# Swaps in a Nanobody Against General Odorant-Binding Protein 66-like Isoform X1

The target was general odorant-binding protein 66-like isoform X1, from the *Culex pipiens* complex.

Target sequence: MLTTVALGFLVLSLHQANSQECIDRKKYEAQVNACCDFPQFFTSPSTYQRQACQEELKNMALDRNNQVVCAVKCQMEKQGILEKDRVDVKKSNELTKHLDEETRDVMARLIEMCVRITNEQRSHLTKTQYKCSFFAYGFLLCLTEKMRANCPDKYWKSGGICDQWDKLGYCDDGN

Starting nanobody, with both chains numbered sequentially from their first residue: QVQLQESGGGLVQAGGSLRLSCAASGNMKITLMIGWYRQAPGKEREFVAAIYLYLHALYADSVKGRFTISRDNAKNTVYLQMNSLKPEDTAVYYCASWVSQYWGQGTQVTVSS

Predicted structure:
């Protein structure tokens, strides 16, 4: 009797502990994405480069989703990162000179890795429903995900939700 | 570490439907893109569909109009709804975090004529 009640109580206690250890990522998405607080990958475009892309995009009468895809493409082309859906690795690395040496070395590896990955995926990145090739945006997302996956310690923000990284997930709500 | 697990494969007659699921575990920290790839016997693995974030669905030409990819962020699951299946859709279907290069073990889809 007492052993059965203790086992029942223990099971409830373990269930509560498991629920307390699952932190629902949906509630903290912005904070979780900010745990790796890395610097801007490439030097900022010049005022002229930004204005040229703004004018090109205005003339295209784009909806919201196409604005994002086309803006990234235009900006990377104006900075020389990209030409006809091909990354210029040398120019891309030159645009990381605002970063310290350790971070530039990380960026060089990520650029090389993401060039390979996007090239392997070229056919579906360039043949899409968007008015501009998705290739540039895909390259940016690759760099972002790879940086977050390989976050240098100096860019990791200790504290808050980031200290509980291993407990983050989509918690079972029984619904 | 992200782990990917496929389910929902099976045997179906031509013209039928299947729904594949890809559940990502390991706290979902790196999931900017999840996609489906397939490999038929004696062929190289090929792209089927991918979803970037929540809105950017991309499809191979061979499946456009028949397959639909979707993402349920509440369950951290990506679905591939496969309609109007053809014998040439027979393959092992893999889900992958395209950018992170994590792959599931695959699920067999067999479409009989």
């Amino acid at each position: 009797m007492l052993t059965t009640v203790a086992l029942g109580f223990l099971v409830l206690s373990l269930h509560q502990a498991n629920s307390q250890e699952c932190i629902d990522r949906k509630k903290y998405e912005a904070q979780v994405n900010a745990c790796c607080d890395f610097p801007q990958f490439f030097t900022s475009p010049s005022t002229y480069q930004r204005q040229a892309c703004q004018e090109e995009l205005k003339n295209m009468a784009l909806d919201r989703n196409n604005q994002v895809v086309c803006a990234v493409k235009c900006q990377m082309e104006k900075q020389g990162i990209l030409e006809k859906d091909r990354v210029d690795v040398k120019k891309s690395n030159e645009l990381t000179k605002h970063l310290d040496e350790e971070t530039r070395d990380v960026m060089a590896r990520l650029i090389e890795m993401c060039v390979r990955i996007t090239n392997e995926q070229r056919s579906h990145l360039t043949k899409t429903q968007y008015k501009c090739s998705f290739f540039a945006y895909g390259f940016l997302l690759c760099l972002t995900e790879k940086m977050r996956a390989n976050c240098p310690d100096k860019y990791w923000k200790s504290g808050g939700i980031c200290d509980q990284w291993d407990k983050l997930g989509y918690c079972d709500d029984g619904n | 570490q992200v782990q990917l697990q496929e389910s929902g494969g099976g045997l179906v007659q031509a013209g039928g439907s299947l729904r594949l699921s890809c559940a990502a575990s390991g706290n979902m920290k790196i999931t900017l893109m999840i996609g489906w790839y397939r490999q038929a016997p004696g062929k190289e693995r090929e792209f089927v569909a991918a979803i970037y974030l929540y809105l950017h669905a991309l499809y191979a030409d061979s499946v456009k109009g028949r397959f639909t990819i979707s993402r349920d962020n509440a369950k951290n699951t990506v679905y591939l709804q496969m309609n109007s299946l053809k014998p040439e859709d027979t393959a092992v279907y893999y889900c992958a975090s395209w950018v992170s290069q994590y792959w599931g073990q695959g699920t067999q889809v067999t479409v009989s004529s």

Structures and outcomes alike were computed: each reported effect rests on how a structure prediction model rated the interface, not on a measurement.

## p.Lys29Tyr

The first candidate carried one swap, p.Lys29Tyr, in the starting design. The p.Lys29Tyr variant showed strongly reduced predicted binding to the target. Lys29 sits in CDR1, where its side chain hydrogen-bonded to the backbone of the target's Trp165 and lay against that residue. The model gave Tyr29 no reliable placement, so its new contacts cannot be read. One plausible reason is that tyrosine lacks lysine's positive charge and long, flexible chain. The starting design remained the incumbent.

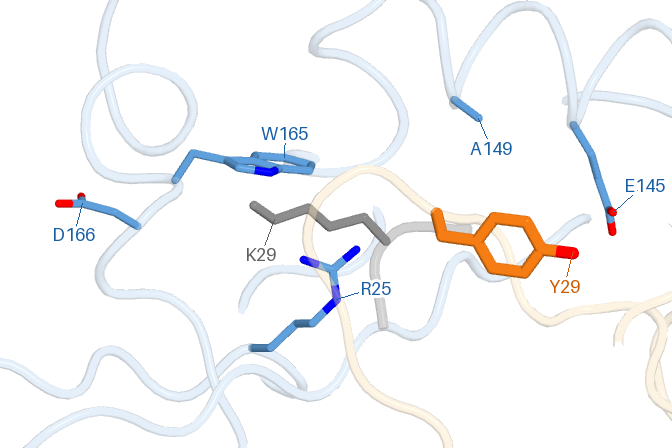
p.Lys29Tyr in close-up, with the old side chain in gray, the new one in orange and the target's residues, including Trp165 and Asp166, in blue. Throughout, dashed lines are the polar contacts of just the one model drawn; only those that persist from model to model count as bonds in the text.

## p.Thr31Val + p.Tyr54Leu

The next candidate joined a CDR1 swap to a CDR2 swap. Annotation for the binder: p.Thr31Val + p.Tyr54Leu was predicted to make it bind the target worse. In the incumbent, Thr31 only grazed the target's Glu145, and Tyr54 had no lasting contact with the target. Neither replacement was placed dependably. With so little contact to lose, the interface does not explain the drop, and the two swaps cannot be separated. The starting design stayed in place.

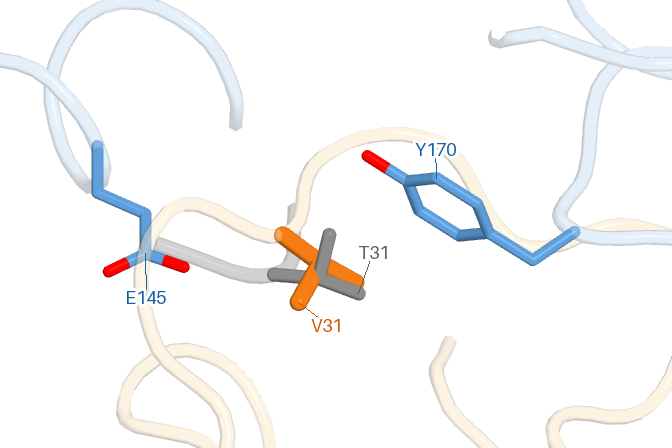
p.Thr31Val in close-up, with the target's Glu145 and Tyr170.

## p.Ile30Val

This candidate changed a single CDR1 residue, p.Ile30Val. The variant probably binds about as strongly as the incumbent, according to the model. Ile30 had rested against the target's Ala149; Val30 rested against the neighboring Arg148 instead. Both side chains are branched and greasy, differing by one carbon, which may be why the exchange cost so little. It was not carried forward, and the starting design remained the incumbent.

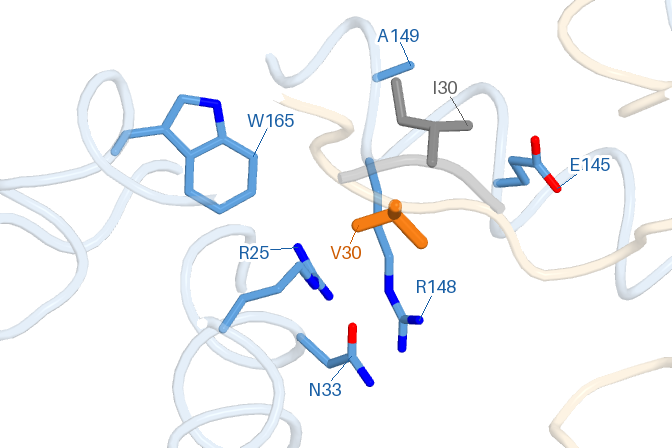
p.Ile30Val in close-up, with the target's Arg148, Ala149 and Trp165 among the residues drawn.

## p.Asn27Ile + p.Lys29Ile

Here two CDR1 residues both became isoleucine. Predicted affinity for the p.Asn27Ile + p.Lys29Ile variant went down by a large margin. Asn27 had made only glancing contact with the target's Trp165, Asp166 and Leu168, while Lys29 held its hydrogen bond to the backbone of Trp165. The model could not place either isoleucine with confidence. Isoleucine's side chain cannot hydrogen-bond, so losing the Lys29 bond may have contributed, but the pair was tested only together. The starting design was kept.

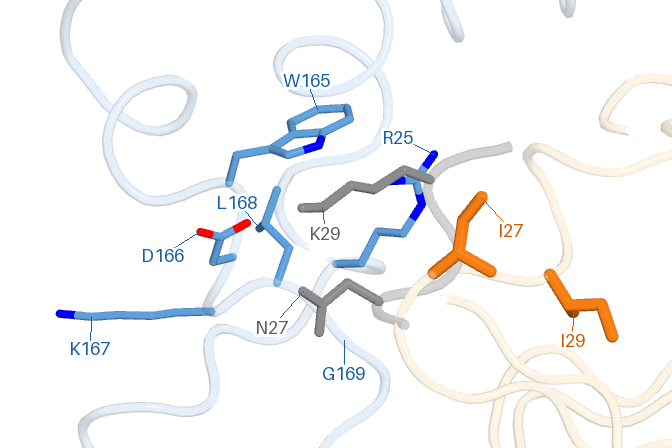
p.Asn27Ile and p.Lys29Ile in close-up, the variant laid onto the earlier design's pose, with the target's Trp165, Asp166 and Leu168 among the residues drawn.

## p.Asn27Arg + p.Leu58Phe

The next pair put arginine in CDR1 and phenylalanine in CDR2. Relative to the incumbent, p.Asn27Arg + p.Leu58Phe was likely detrimental to binding the target, by the model's estimate. Asn27 had only skimmed the target, whereas Leu58 lay against the target's Thr128. Neither new side chain received a trustworthy position. Both are bulkier than the ones they replaced, so crowding is possible, though the contacts cannot confirm it or assign blame. The starting design held its place.

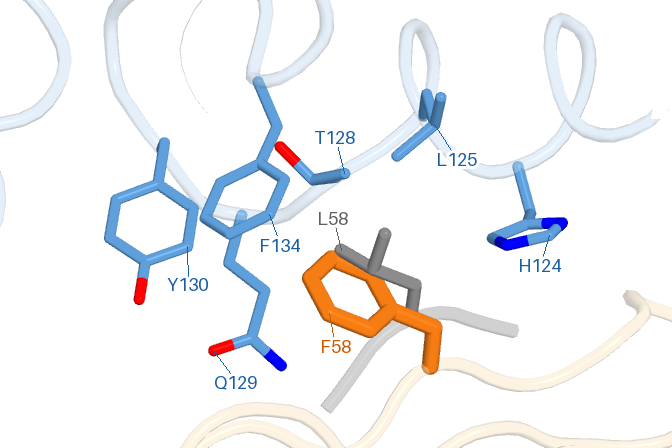
p.Leu58Phe in close-up, with the target's Thr128, Tyr130 and Phe134 among the residues drawn.

## p.Thr31Ile + p.His56Leu

This candidate paired a CDR1 swap with a CDR2 swap. Predicted binding of the target after p.Thr31Ile + p.His56Leu improved, and the pair became the new incumbent. Ile31, like Thr31, only grazed the target's Glu145. His56 had touched the target's Asn65, Tyr130, Phe134 and Tyr137, with a hydrogen bond to Tyr130. Leu56 gave up that bond but stayed packed against Asn65, Phe134 and Tyr137. Elsewhere, the binder's Ala57 gained a backbone hydrogen bond to Tyr130, and its Lys64 now rested on Gln129. A greasy side chain may suit the aromatic Phe134 and Tyr137 better, but the trial does not isolate either swap.

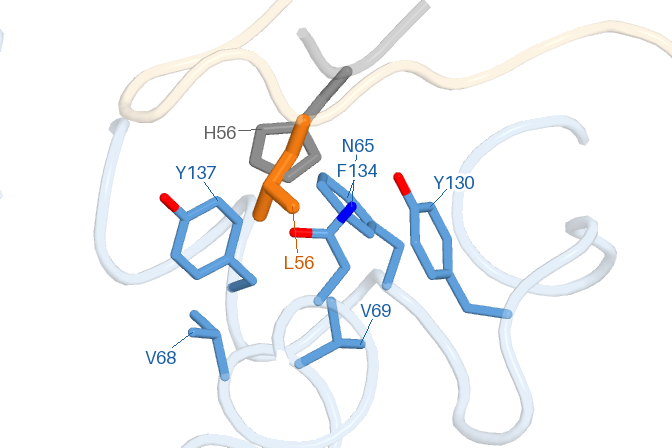
p.His56Leu in close-up, with the target's Asn65, Phe134 and Tyr137 among the residues drawn.

## p.Tyr54Arg

Built on the Ile31 and Leu56 design, this candidate made one CDR2 swap, p.Tyr54Arg. The variant showed improved predicted binding to the target and became the incumbent. Yet neither Tyr54 nor Arg54 held a steady contact with the target. The one recorded gain was distant: the binder's Lys29 now also lay against the target's Arg25. The contacts therefore do not account for the gain, and the swap is best remembered as helpful in the model for reasons unseen.

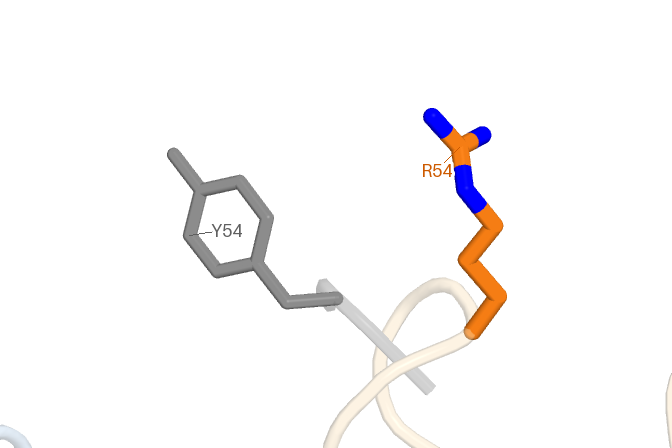
p.Tyr54Arg in close-up, with the old binder laid onto the new pose and no target residue close enough to be drawn.

## p.Ile30Gly

Position 30 came up again, this time as p.Ile30Gly. Annotation for the binder: p.Ile30Gly was predicted to make it bind the target worse. In the incumbent, Ile30 nestled against the target's Glu145, Arg148, Ala149 and Trp165; Gly30 merely brushed the same four. Lys29 shifted too, gaining a salt bridge with the target's Asp166 but losing its backbone hydrogen bond to Arg25. Glycine has no side chain to fill the space, which probably outweighed the new salt bridge. The Arg54 design remained the incumbent.

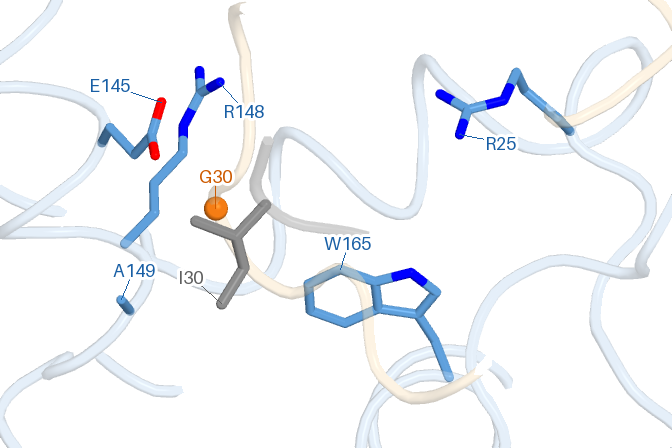
p.Ile30Gly in close-up, with the target's Glu145, Arg148, Ala149 and Trp165 among the residues drawn.

## p.Met28Asp + p.Met33Trp + p.Trp98Asn

Three swaps arrived together, two in CDR1 and one in CDR3. The p.Met28Asp + p.Met33Trp + p.Trp98Asn variant probably binds much less strongly, the model indicated. Met28 had made a backbone hydrogen bond to the target's Arg25 and leaned on Tyr170, while Met33 had little contact. Trp98 had packed against the target's Ile117, Gln121 and Leu125. None of the replacements could be placed reliably. Asparagine is smaller and more polar than tryptophan, a likely poor match for Ile117 and Leu125, but the three effects remain entangled. The incumbent did not change.

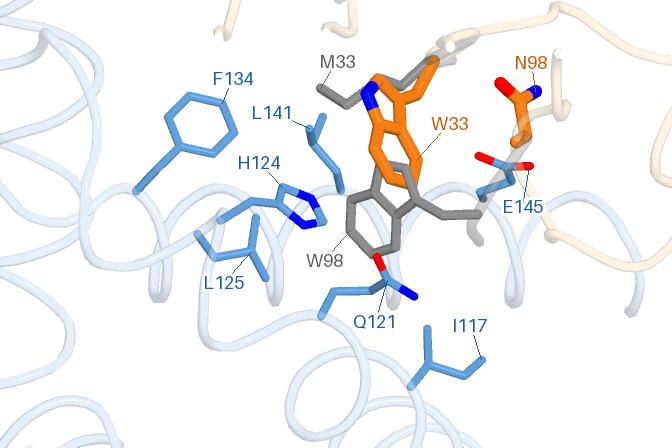
p.Trp98Asn and p.Met33Trp in close-up, the variant laid onto the earlier design's pose, with the target's Ile117, Gln121 and Leu125 among the residues drawn.

## p.Ile30Gly + p.Trp98Val

This candidate combined the earlier glycine swap with a new one in CDR3. Predicted affinity for the p.Ile30Gly + p.Trp98Val variant went down sharply. Neither new residue had a dependable position. Against this same incumbent, p.Ile30Gly alone had brought a smaller fall, so p.Trp98Val probably added harm of its own. Valine is greasy but far smaller than tryptophan, and may leave much of the surface around the target's Ile117, Gln121 and Leu125 uncovered. The Arg54 design stayed on.

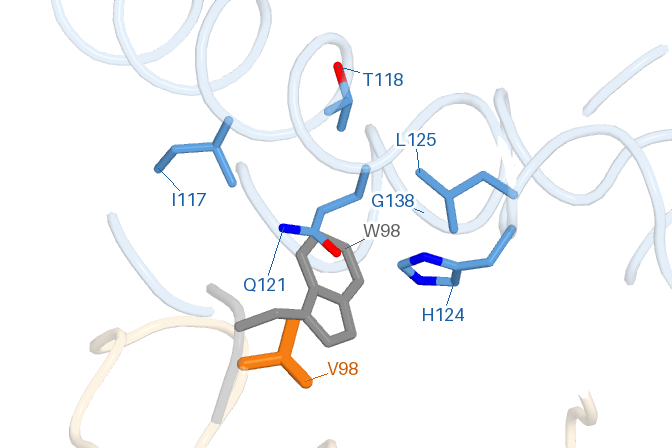
p.Trp98Val in close-up, the variant laid onto the earlier design's pose, with the target's Ile117, Gln121 and Leu125 among the residues drawn.

## p.Tyr52Leu + p.Ser100Asn

Next came one swap in CDR2 and one in CDR3. Relative to the incumbent, p.Tyr52Leu + p.Ser100Asn was likely strongly detrimental to binding the target, as modelled. Leu52 kept Tyr52's packing on the target's Leu141 and added Tyr137. Ser100, however, had hydrogen-bonded to the target's Glu145, and Asn100 found no steady partner. Trp98 gained a hydrogen bond to Gln121 but no longer packed on Ile117. Losing the Glu145 bond is a plausible part of the cause, though the swaps were not tested apart. The incumbent stood.

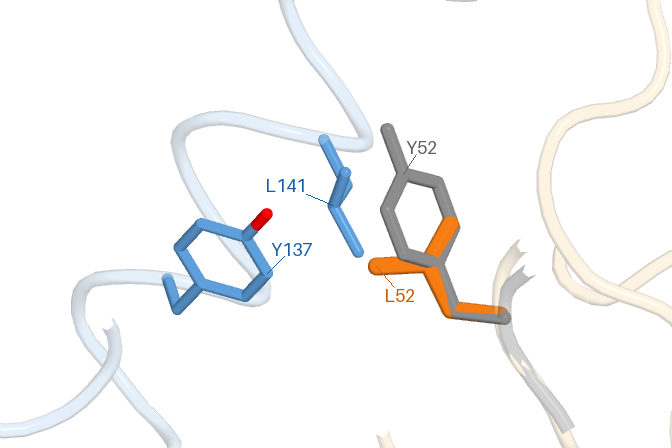
p.Tyr52Leu in close-up, with the target's Tyr137 and Leu141.

## p.Ile30Gly + p.Leu32Asp + p.Trp98Tyr

This triple swap touched CDR1 twice and CDR3 once. Predicted binding of the target after p.Ile30Gly + p.Leu32Asp + p.Trp98Tyr deteriorated badly. Leu32 had packed against the target's Thr144 and Glu145, with a backbone hydrogen bond to Glu145. No replacement was positioned with confidence. Aspartate would bring a negative charge toward the negative Glu145, a probable source of repulsion, but the fall cannot be pinned on one swap. The Arg54 design was retained.

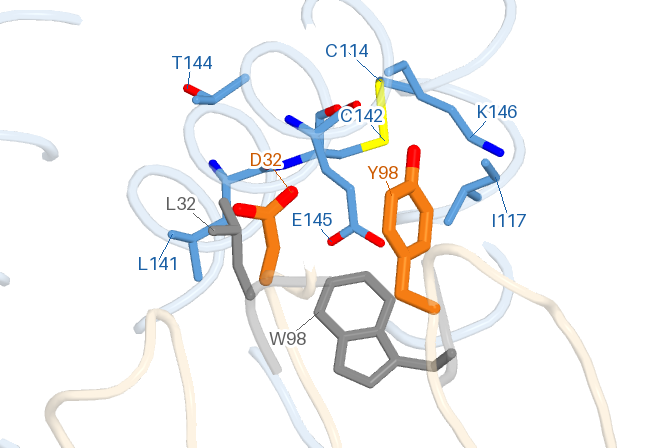
p.Trp98Tyr and p.Leu32Asp in close-up, the variant laid onto the earlier design's pose, with the target's Ile117, Thr144 and Glu145 among the residues drawn.

## p.Lys29Tyr, on the Arg54 design

The very first swap was now tried in the newer background. The p.Lys29Tyr variant showed reduced predicted binding to the target. This time Tyr29 had a readable position: it lay on the target's Val32, Arg148 and Trp165 and hydrogen-bonded to the backbone of Cys36. In exchange, the binder lost Lys29's contacts with Arg25 and Leu168 and its side-chain bond to the backbone of Trp165. The new contacts apparently did not repay the old ones. The incumbent was unchanged.

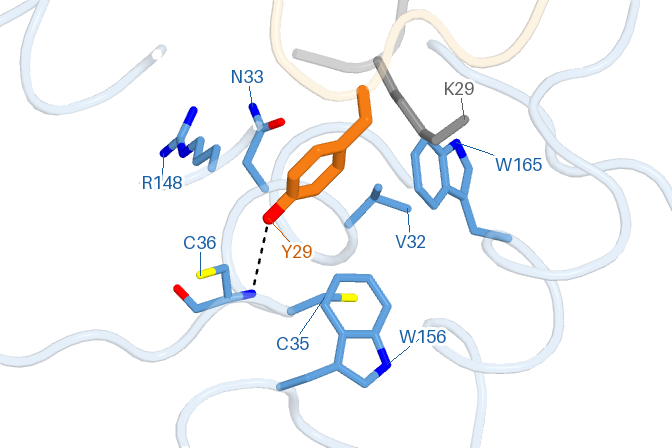
p.Lys29Tyr in close-up on the Arg54 design, with the target's Val32, Cys36, Arg148 and Trp165 among the residues drawn.

## p.Leu53Phe

This candidate made a lone CDR2 swap, p.Leu53Phe. Annotation for the binder: p.Leu53Phe was predicted to make it bind the target no differently. Neither Leu53 nor Phe53 kept a steady contact with the target, which fits the flat result. The binder's Met28 did lose its packing on the target's Tyr170, with no visible penalty. The Arg54 design remained the incumbent.

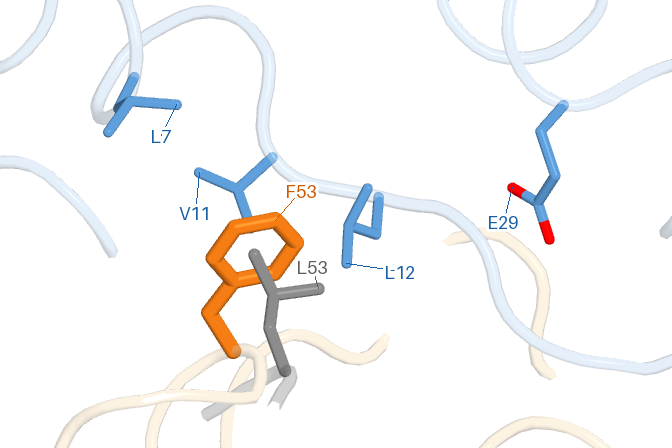
p.Leu53Phe in close-up, with the target's Leu7, Val11, Leu12 and Glu29.

## p.Leu55Phe + p.Ala57Ser + p.Val99Ile

Two CDR2 swaps were joined to one in CDR3. The p.Leu55Phe + p.Ala57Ser + p.Val99Ile variant probably binds more strongly, in the model's view, and it became the incumbent. Phe55, like Leu55, barely met the target. Ser57 kept a backbone hydrogen bond to Tyr130 but lost the one to Gln129. Ile99 kept its backbone bond to Lys146 and now packed on Leu141 as well as Cys142 and Glu145. Isoleucine's extra carbon may help it fill that patch, yet the gain belongs to the trio.

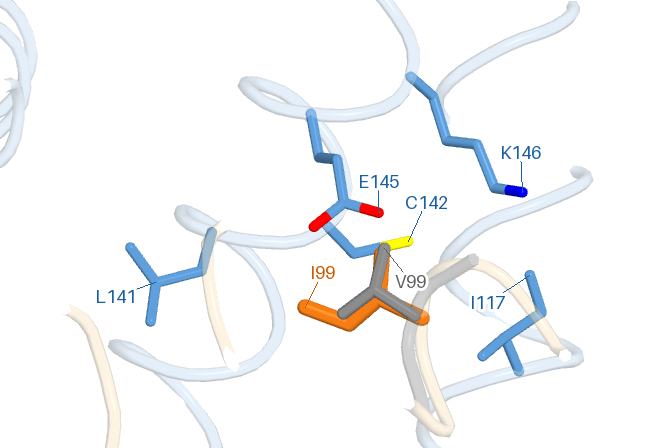
p.Val99Ile in close-up, with the target's Leu141, Cys142, Glu145 and Lys146 among the residues drawn.

## The overall best

The last incumbent was the best design overall, predicted to bind far better than the start. It carried p.Thr31Ile, p.Tyr54Arg, p.Leu55Phe, p.His56Leu, p.Ala57Ser and p.Val99Ile.

Final sequence: QVQLQESGGGLVQAGGSLRLSCAASGNMKIILMIGWYRQAPGKEREFVAAIYLRFLSLYADSVKGRFTISRDNAKNTVYLQMNSLKPEDTAVYYCASWISQYWGQGTQVTVSS

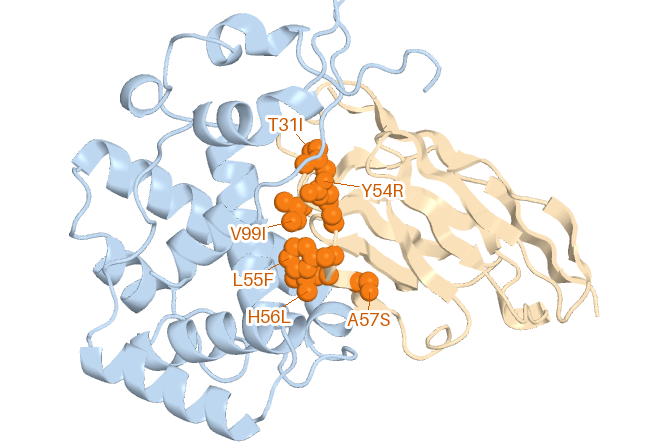
The whole final complex, with the target in pale blue, the binder in pale orange and the side chains that differ from the start as orange spheres.

## What this target wants from a binder

The predictions favored a mostly greasy, partly aromatic surface with a few well-placed polar contacts. In CDR1, they favored lysine at position 29, near the target's Trp165: tyrosine fell short in both backgrounds, and isoleucine did so alongside another swap. Position 30 wanted a branched, greasy side chain; valine matched isoleucine, while glycine alone lost ground. Leucine at 32 is worth keeping, and an acid facing Glu145 is best avoided, though that rests on one combined trial.

In CDR3, tryptophan at 98 looked central, covering the target's Ile117, Gln121 and Leu125. Asparagine, valine and tyrosine all accompanied large predicted losses, though never alone. Serine at 100 appeared useful for its bond to Glu145, and isoleucine at 99 suited its greasy patch, both on combined evidence.

In CDR2, leucine at 56 fitted beside Phe134 and Tyr137, again with its partner swap uncredited. Arginine at 54 helped on its own without a visible contact, and position 53 tolerated phenylalanine. The clearest cautions are against emptying position 30 and replacing Lys29; shrinking Trp98 also looks risky.